The target is the acyl carrier protein from Pectobacteriaceae.

Target sequence: MDMHNTNIIDIIHDVTGLKVDNIDAELSVVGVDSVGLLDVIFKIEEDMGIEFSADELSIENFFSVRKICQVVTFAKERNNN

Starting nanobody, numbered sequentially along the chain: QVQLQESGGGLVQAGGSLRLSCAASGSLLRYAQMGWYRQAPGKEREFVAAIDLLGIIDYADSVKGRFTISRDNAKNTVYLQMNSLKPEDTAVYYCAVSERRPGGTIYWGQGTQVTVSS

Co-folded model of the target and the binder:
């Protein structure tokens, strides 16, 4: 768990009002609906200065905080290269 | 400037099929949602189907099981496969996309006529 987990949890809370305390929990079960998830994605892109690619934009990559952190790390490394 | 070009409309007998296409002037990845609405004579424009950036699909109850929405990111095109068409499906069908941001603007195509004869 690194600073990405904390940032992602804060973004979800800011966008949806929901607090995530288990990074492996399915966000839909926590209460994040599809519109809320898109808003979280857009906020991540804005705050972190990235734009996810088509391959990165799939539901399995945004399933949980852990998955989001993994895809964010991947997207940041892709943008640097 | 978002430009959408619909095609594939026409006249078809009840029970037939049509496939609508909507070609966007740029990458489909720039949109949060893309979809189809329709407007029959004397009625309000109504939702038909949408697919979002993550591939999540929604259909109006009246078309579930008969219509299939899809997209091809390589061709920047959204499709609506319409099977088992009924006279009540007769309408002008509009392609629509929304911007990739909260509260983003919705852009509309010019519409394509679908006429289903009994």
């Amino acid at each position: 768990m690194d600073m990405h987990n904390t940032n992602i949890i804060d973004i979800i809370h800011d966008v949806t009002g929901l607090k995530v305390d288990n990074i492996d929990a399915e966000l839909s079960v926590v209460g994040v609906d599809s519109v809320g998830l898109l808003d979280v994605i857009f906020k991540i892109e804005e705050d972190m200065g990235i734009e996810f690619s088509a391959d990165e934009l799939s539901i399995e990559n945004f399933f949980s905080v852990r998955k989001i952190c993994q895809v964010v790390t991947f997207a940041k490394e892709r943008n640097n290269n | 400037q978002v430009q959408l070009q619909e095609s594939g409309g026409g006249l078809v007998q009840a029970g037939g099929s049509l496939r609508l296409s909507c070609a966007a002037s740029g990458s489909l990845l720039r949109y949060a949602q893309m979809g189809w609405y329709r407007q029959a004579p004397g009625k309000e424009r109504e939702f038909v189907a949408a697919i979002d950036l993550l591939g999540i699909i929604d259909y109006a109850d009246s078309v579930k099981g008969r219509f299939t929405i899809s997209r091809d990111n390589a061709k920047n095109t959204v499709y609506l496969q319409m099977n088992s068409l009924k006279p009540e499906d007769t309408a002008v069908y509009y392609c629509a996309v929304s911007e990739r941001r909260p509260g983003g603007t919705i852009y509309w195509g010019q519409g394509t006529q679908v006429t289903v004869s009994s």

All structures and binding outcomes here are computed predictions, not measurements.

In round 1, giving the binder Y31F/A32R is predicted to make it bind better. The binder's Ala32, in CDR1, only packs against target Phe42. Arg32 keeps that contact and adds a salt bridge to target Asp39, a plausible source of the gain on this acidic helix. Binder position 31 makes no lasting contact as either tyrosine or phenylalanine. Elsewhere, the binder's Arg100 loses its salt bridge to target Glu51, while its Leu29 and framework Asn73 reach target Leu57 and Ala54, respectively. Both mutations are carried forward.

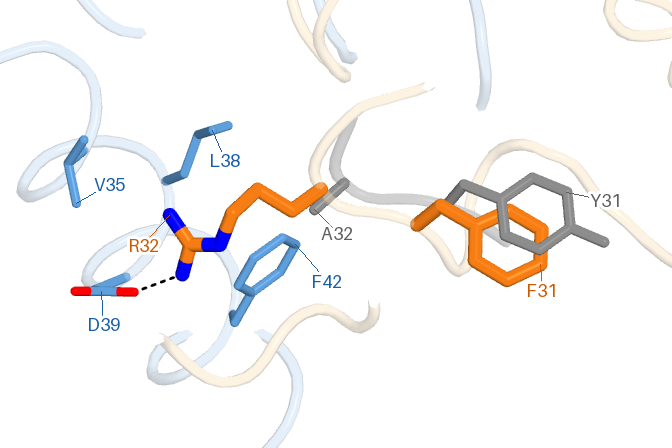
Y31F/A32R near target Val35, Leu38, Asp39 and Phe42, with old side chains in gray, new ones in orange and target residues in blue. Each close-up shows one of several predicted models, with close polar atoms joined by dashes; the text goes by what most predictions agree on, which may be fewer bonds.

In round 2, the L29V/R32I variant's predicted affinity falls sharply, and the model cannot place it reliably on the target. In the best design so far, CDR1 Leu29 lies against target Ser53, Ala54 and Leu57, while Arg32 pairs with target Asp39. Valine has a shorter reach and isoleucine has no charge, so either mutation could be responsible. Neither is kept.

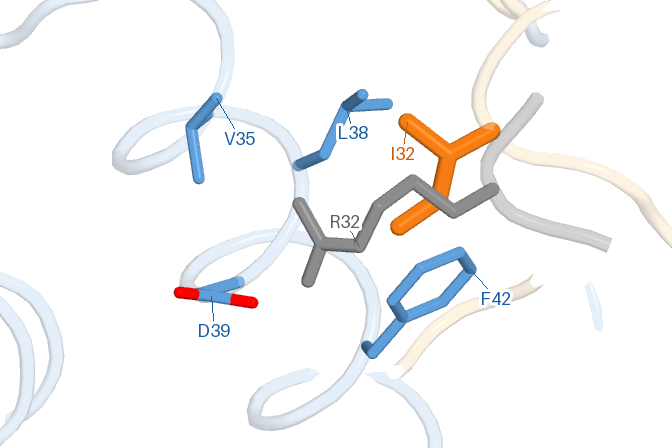
R32I shown with target Val35, Leu38, Asp39 and Phe42.

In round 3, L29F/P102A leaves the binder's modelled hold looser than that of the best design so far. Phe29 keeps none of the leucine's steady contacts with target Ser53, Ala54 and Leu57, which suggests that the ring fits this patch poorly. In CDR3, Pro102 only grazes target Asp39, and alanine has no steady partner. A new salt bridge from binder Arg30 to target Glu45 and a hydrogen bond from binder Arg32 to the backbone of target Val35 evidently do not compensate. The pair is dropped.

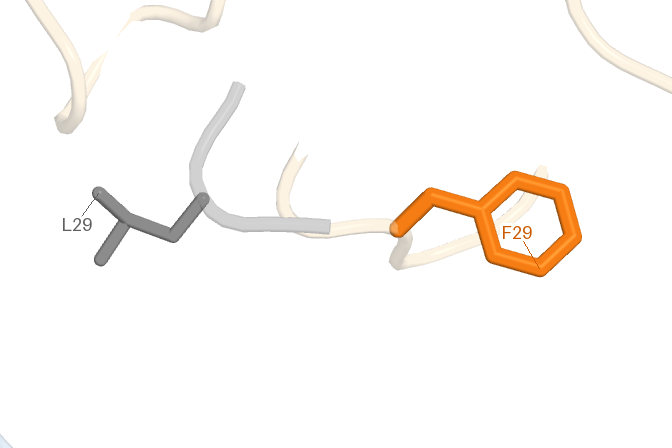
L29F, with the old binder laid onto the new pose and no target residue near enough to draw.

In round 4, introducing L53W is predicted to weaken binding greatly. The binder's Leu53, in CDR2, rests against the hydrophobic target residues Leu38, Phe42 and Leu57. With tryptophan, no dependable pose emerges. Tryptophan is also hydrophobic, so the likely problem is its bulk in a space that suits leucine. Leu53 stays.

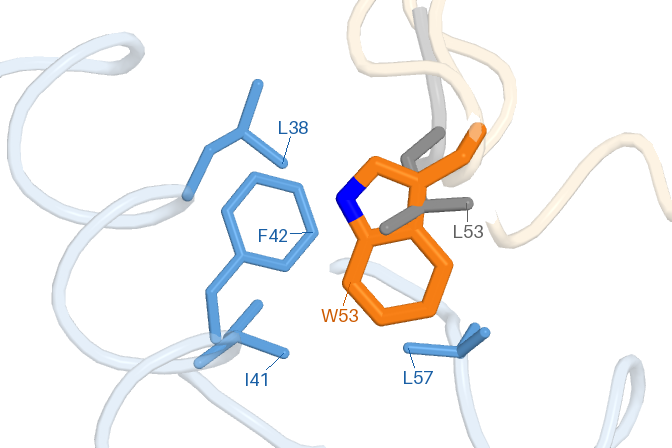
L53W laid onto the earlier design's pose, beside target Leu38, Ile41, Phe42 and Leu57.

In round 5, if the binder takes on D52F, its engagement with the target is expected to be badly impaired. CDR2 Asp52 packs against target Leu38. Phenylalanine might seem a better partner for a leucine, yet the variant has no convincing bound arrangement. The ring may crowd the interface, or the aspartate may help shape CDR2; the contacts do not settle this. Asp52 is retained.

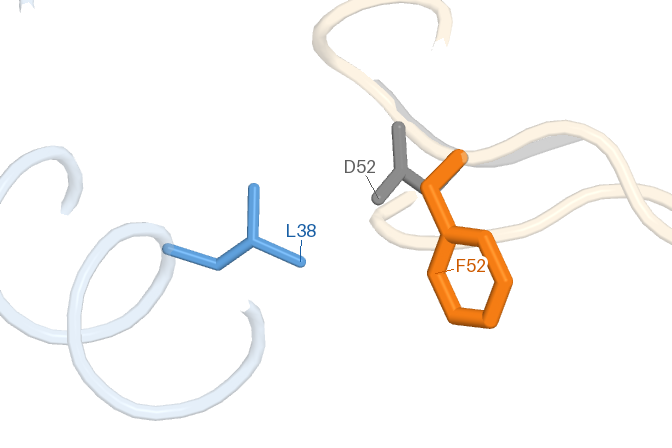
D52F beside target Leu38.

In round 6, the binder given R32A is predicted to bind worse. Alanine still touches target Phe42, but the salt bridge to target Asp39 is gone. Because Phe31 remains, this comparison isolates the benefit of the binder's Arg32 and points to charge pairing as the reason. The arginine stays.

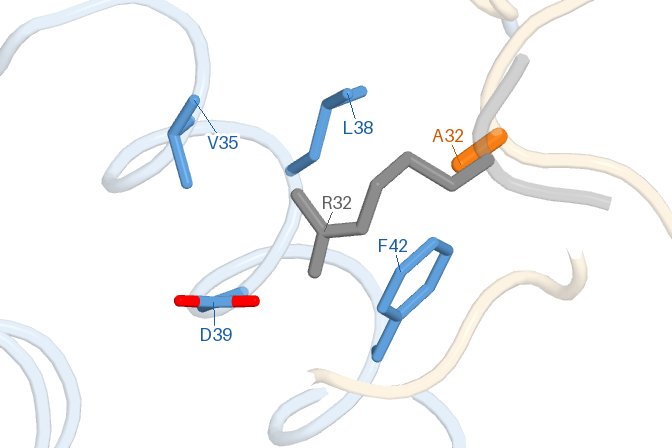
R32A with target Val35, Leu38, Asp39 and Phe42.

In round 7, the R32A/R100K variant's computed affinity decreases steeply, and its position on the target becomes uncertain. In the best design so far, both of these binder arginines pack against target Phe42, with Arg32 pairing with target Asp39 and CDR3 Arg100 with target Glu45. The loss is greater than with R32A alone, but this does not reveal what Lys100 does when Arg32 is present. The variant is set aside.

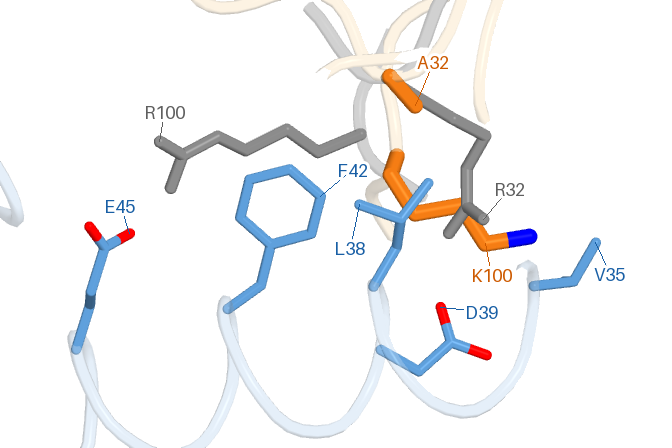
R32A/R100K with target Val35, Leu38, Asp39, Phe42 and Glu45.

In round 8, R100K alone leaves the predicted hold much tighter than that of the best design so far. Lysine preserves the salt bridge to target Glu45 but gives up the arginine's packing on target Phe42. The binder's Arg101 and Pro102 now settle against that ring, and Arg101 gains a salt bridge to target Glu46. Binder Arg32 and Leu53 leave the ring, and binder Asn73 leaves target Ala54.

The slimmer lysine seems to let CDR3 sit more favorably along the acidic helix. Comparison with round 7 indicates that the benefit depends on Arg32 being present. R100K is carried forward.

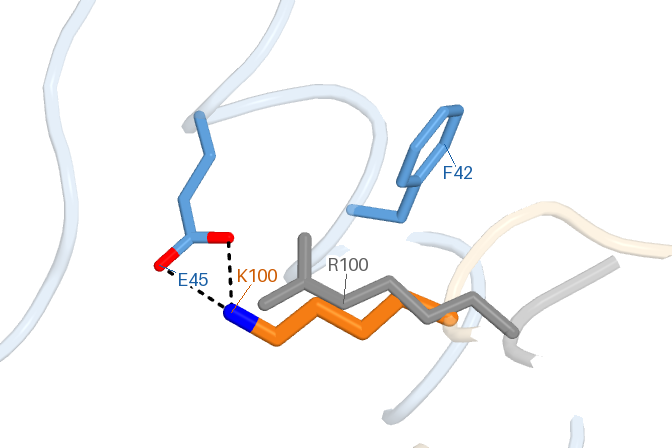
R100K next to target Phe42 and Glu45.

In round 9, introducing Q33E/D58E is expected to weaken binding severely. Neither binder position has a steady target contact before or after, yet the pose shifts. Binder Lys100 loses its salt bridge to target Glu45, and binder Arg30 pairs with Glu45 and Glu51 instead. The binder's Leu29 also leaves target Ala54, and its Leu54 leaves target Phe62. Added negative charge at position 33 could be unfavorable near an acidic target, but the mutations are not tested separately. Both are discarded.

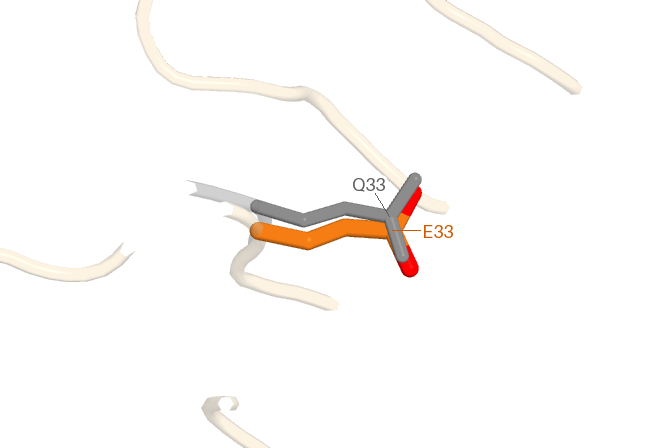
Q33E, with no target residue close enough to be drawn.

In round 10, if the binder takes on I56T/K100N, its modelled engagement is strongly impaired. Neutral Asn100 packs against target Phe42 but cannot replace the lysine's salt bridge to target Glu45. In CDR2, Ile56 just brushes target Ile59, whereas Thr56 contacts target Ser34. Binder Arg30 again takes up target Glu45 and Glu51, while binder Leu29 leaves target Ala54 and binder Pro102 leaves target Asp39. The missing charge at position 100 is a plausible cause, though the threonine may contribute. Neither mutation is kept.

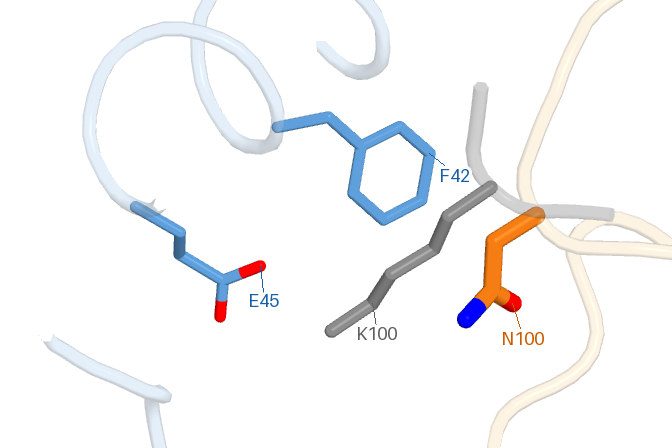
K100N next to target Phe42 and Glu45.

In round 11, giving the binder D52Y/S98Q is expected to make it bind worse. Tyr52 loses the aspartate's contact with target Leu38, and CDR3 position 98 has no regular target partner as either serine or glutamine. Binder Lys100 picks up packing on target Phe42, apparently too little to offset the change. Together with D52F, this suggests that position 52 is ill suited to an aromatic ring, although S98Q may share the cost. The pair is not adopted.

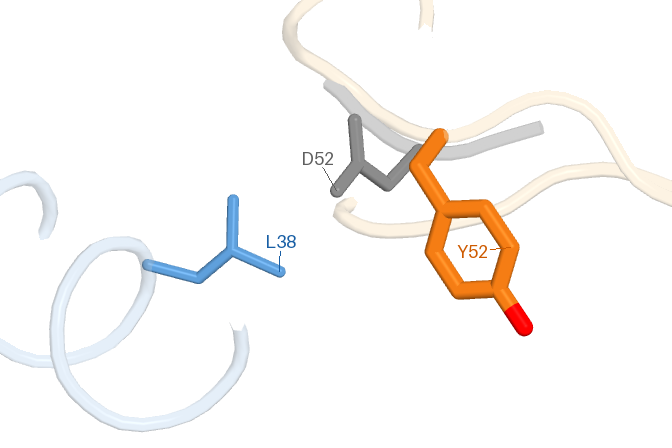
D52Y beside target Leu38.

In round 12, the L29D/L53E variant's predicted affinity drops heavily, with no trustworthy pose to examine. In the best design so far, binder Leu29 contacts target Ser53 and Ala54, and binder Leu53 contacts target Leu38 and Leu57. Carboxylates would be costly to bury against these largely nonpolar surfaces and may also be repelled by the target's acidic residues. Both leucines stay.

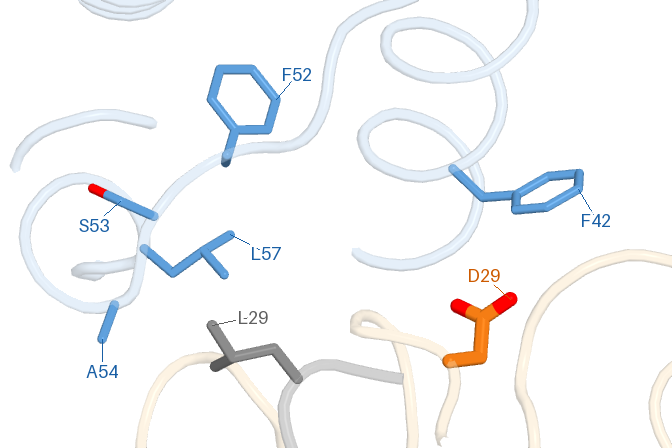
L29D laid onto the earlier design's pose, with target Phe42, Phe52, Ser53, Ala54 and Leu57.

In round 13, M34E/S98E leaves the modelled hold tighter than that of the best design so far. Neither binder position, 34 in CDR1 or 98 in CDR3, touches the target consistently before or after. Framework Asn73 regains its contact with target Ala54, but the contacts do not really explain the gain or assign it to either mutation. Position 34 usually faces a nanobody's core, so a glutamate there would warrant a folding check. Both mutations are carried forward.

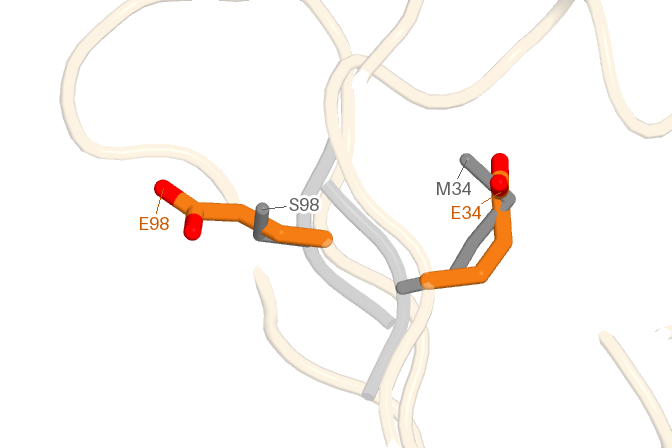
M34E/S98E, with no target residue within drawing distance.

In round 14, introducing R32A into this updated binder is predicted to weaken binding greatly. Arg32 packs against target Leu38 and pairs with target Asp39, while alanine reaches only target Phe42. Other binder contacts go too: Leu29 with target Ser53, Arg101 with target Phe42, and Pro102 with target Asp39. The penalty is larger than in round 6, suggesting that Arg32 now helps hold CDR3 in place against the target as well. It is retained.

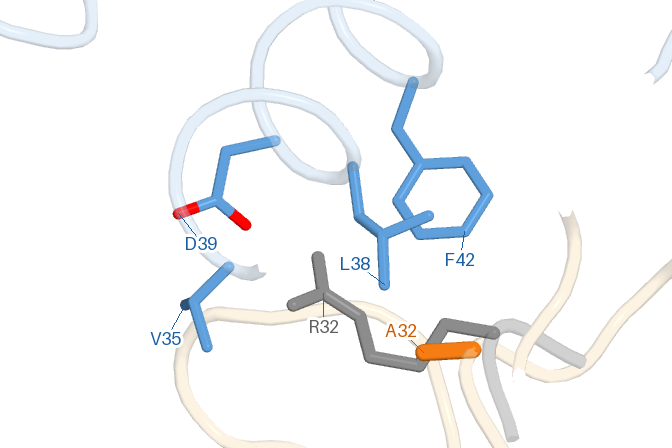
R32A in the updated binder, with target Val35, Leu38, Asp39 and Phe42.

In round 15, if the binder takes on L53Y/I56F, its engagement is expected to be much impaired. Locally, both rings gain contact. Where Leu53 touches target Leu57, Tyr53 also reaches target Ile41, Phe42 and Glu45, hydrogen bonding to the glutamate. Phe56 packs against target Ile59, which isoleucine only skims. However, binder Leu29 comes off target Ser53 and Ala54, and binder Arg32 moves from target Leu38 to Phe42. The added bulk in CDR2 may therefore displace CDR1. Neither mutation is kept.

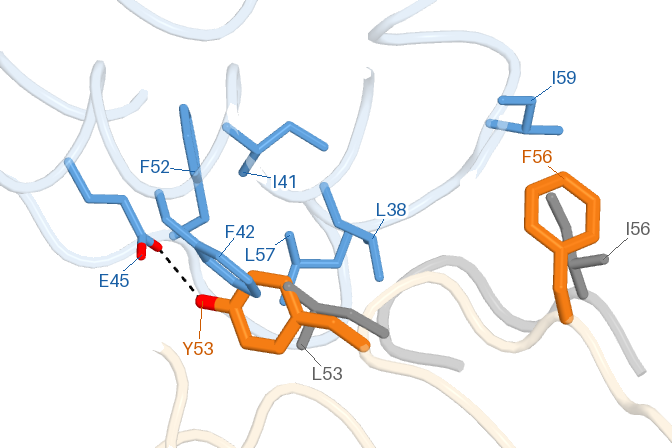
L53Y/I56F among target Leu38, Ile41, Phe42, Glu45, Phe52, Leu57 and Ile59.

In round 16, the binder given R32P/R101K is predicted to bind far worse. Pro32 touches target Phe42 but loses the arginine's contacts with target Leu38 and Asp39. Lys101 remains positive yet holds neither target Phe42 nor Glu46, and binder Pro102 also loses its packing. Arginine's longer reach and flat guanidinium group may matter at position 101, but losing Arg32 is already costly, so the lysine's share is unclear. Both arginines stay.

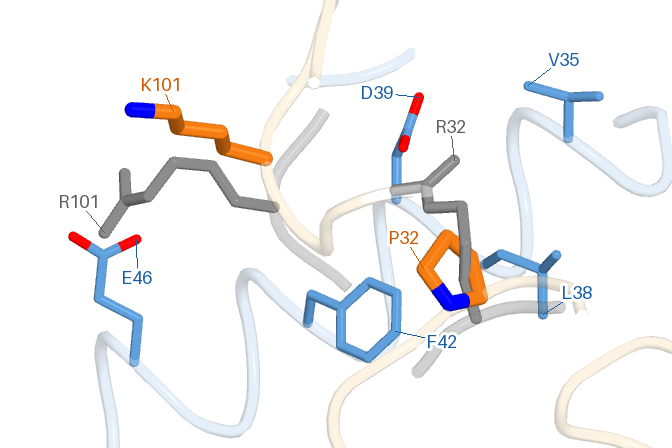
R32P/R101K with target Val35, Leu38, Asp39, Phe42 and Glu46.

In round 17, the R101Y/P102V variant's computed affinity decreases markedly. Tyr101 makes only glancing contact with target Phe42 and cannot form the salt bridge to target Glu46. Val102 loses the proline's packing on target Asp39 and Phe42. Binder Arg32 and Leu53 return to Phe42, but this does not appear to replace CDR3's grip. Lost charge and a less rigid loop could both contribute. The pair is dropped.

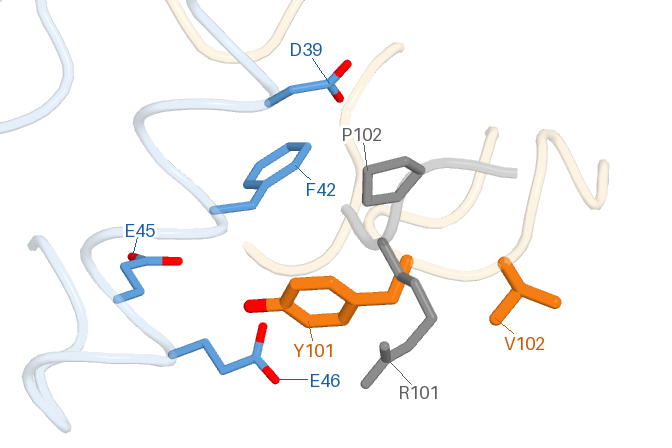
R101Y/P102V with target Asp39, Phe42, Glu45 and Glu46.

The best design overall comes from round 13 and carries Y31F/A32R/M34E/S98E/R100K. It is predicted to bind far better than the starting nanobody, with a confidently modelled interface.

Final sequence: QVQLQESGGGLVQAGGSLRLSCAASGSLLRFRQEGWYRQAPGKEREFVAAIDLLGIIDYADSVKGRFTISRDNAKNTVYLQMNSLKPEDTAVYYCAVEEKRPGGTIYWGQGTQVTVSS

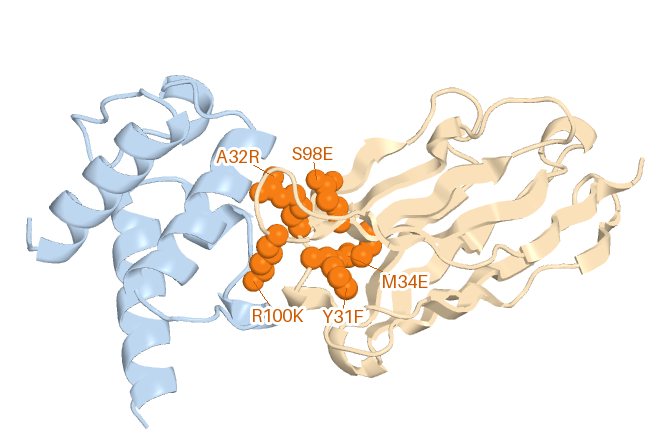
The whole final complex, with the target in pale blue, the binder in pale orange and the side chains that differ from the start as orange spheres.

Against this target, the predictions favor positive side chains matched to the acidic helix: binder Arg32 for target Asp39, Lys100 for Glu45, and Arg101 for Glu46. Binder Arg101 and Pro102 also cover target Phe42. Single mutations support Arg32 and Lys100 most directly, and show that equal charge does not make lysine and arginine interchangeable.

Beside that helix, the predictions favor leucine-sized hydrophobic residues. Binder Leu29 rests on target Ser53 and Ala54, with framework Asn73 also touching Ala54, and binder Leu53 rests on target Leu57. Binder Leu54, which is never varied, spans target Leu37, Ile41, Leu57, Ser58 and Phe62. The glutamates at binder positions 34 and 98 are favored as a pair, for no clear structural reason.

The predictions disfavor removing the positive charges, replacing Pro102, placing aromatic rings at binder positions 29, 52 or 53, and putting acids in place of Leu29 and Leu53, though much of this evidence comes from paired mutations. They favor keeping CDR1, CDR2 and CDR3 seated together over adding contacts in one loop at another's expense.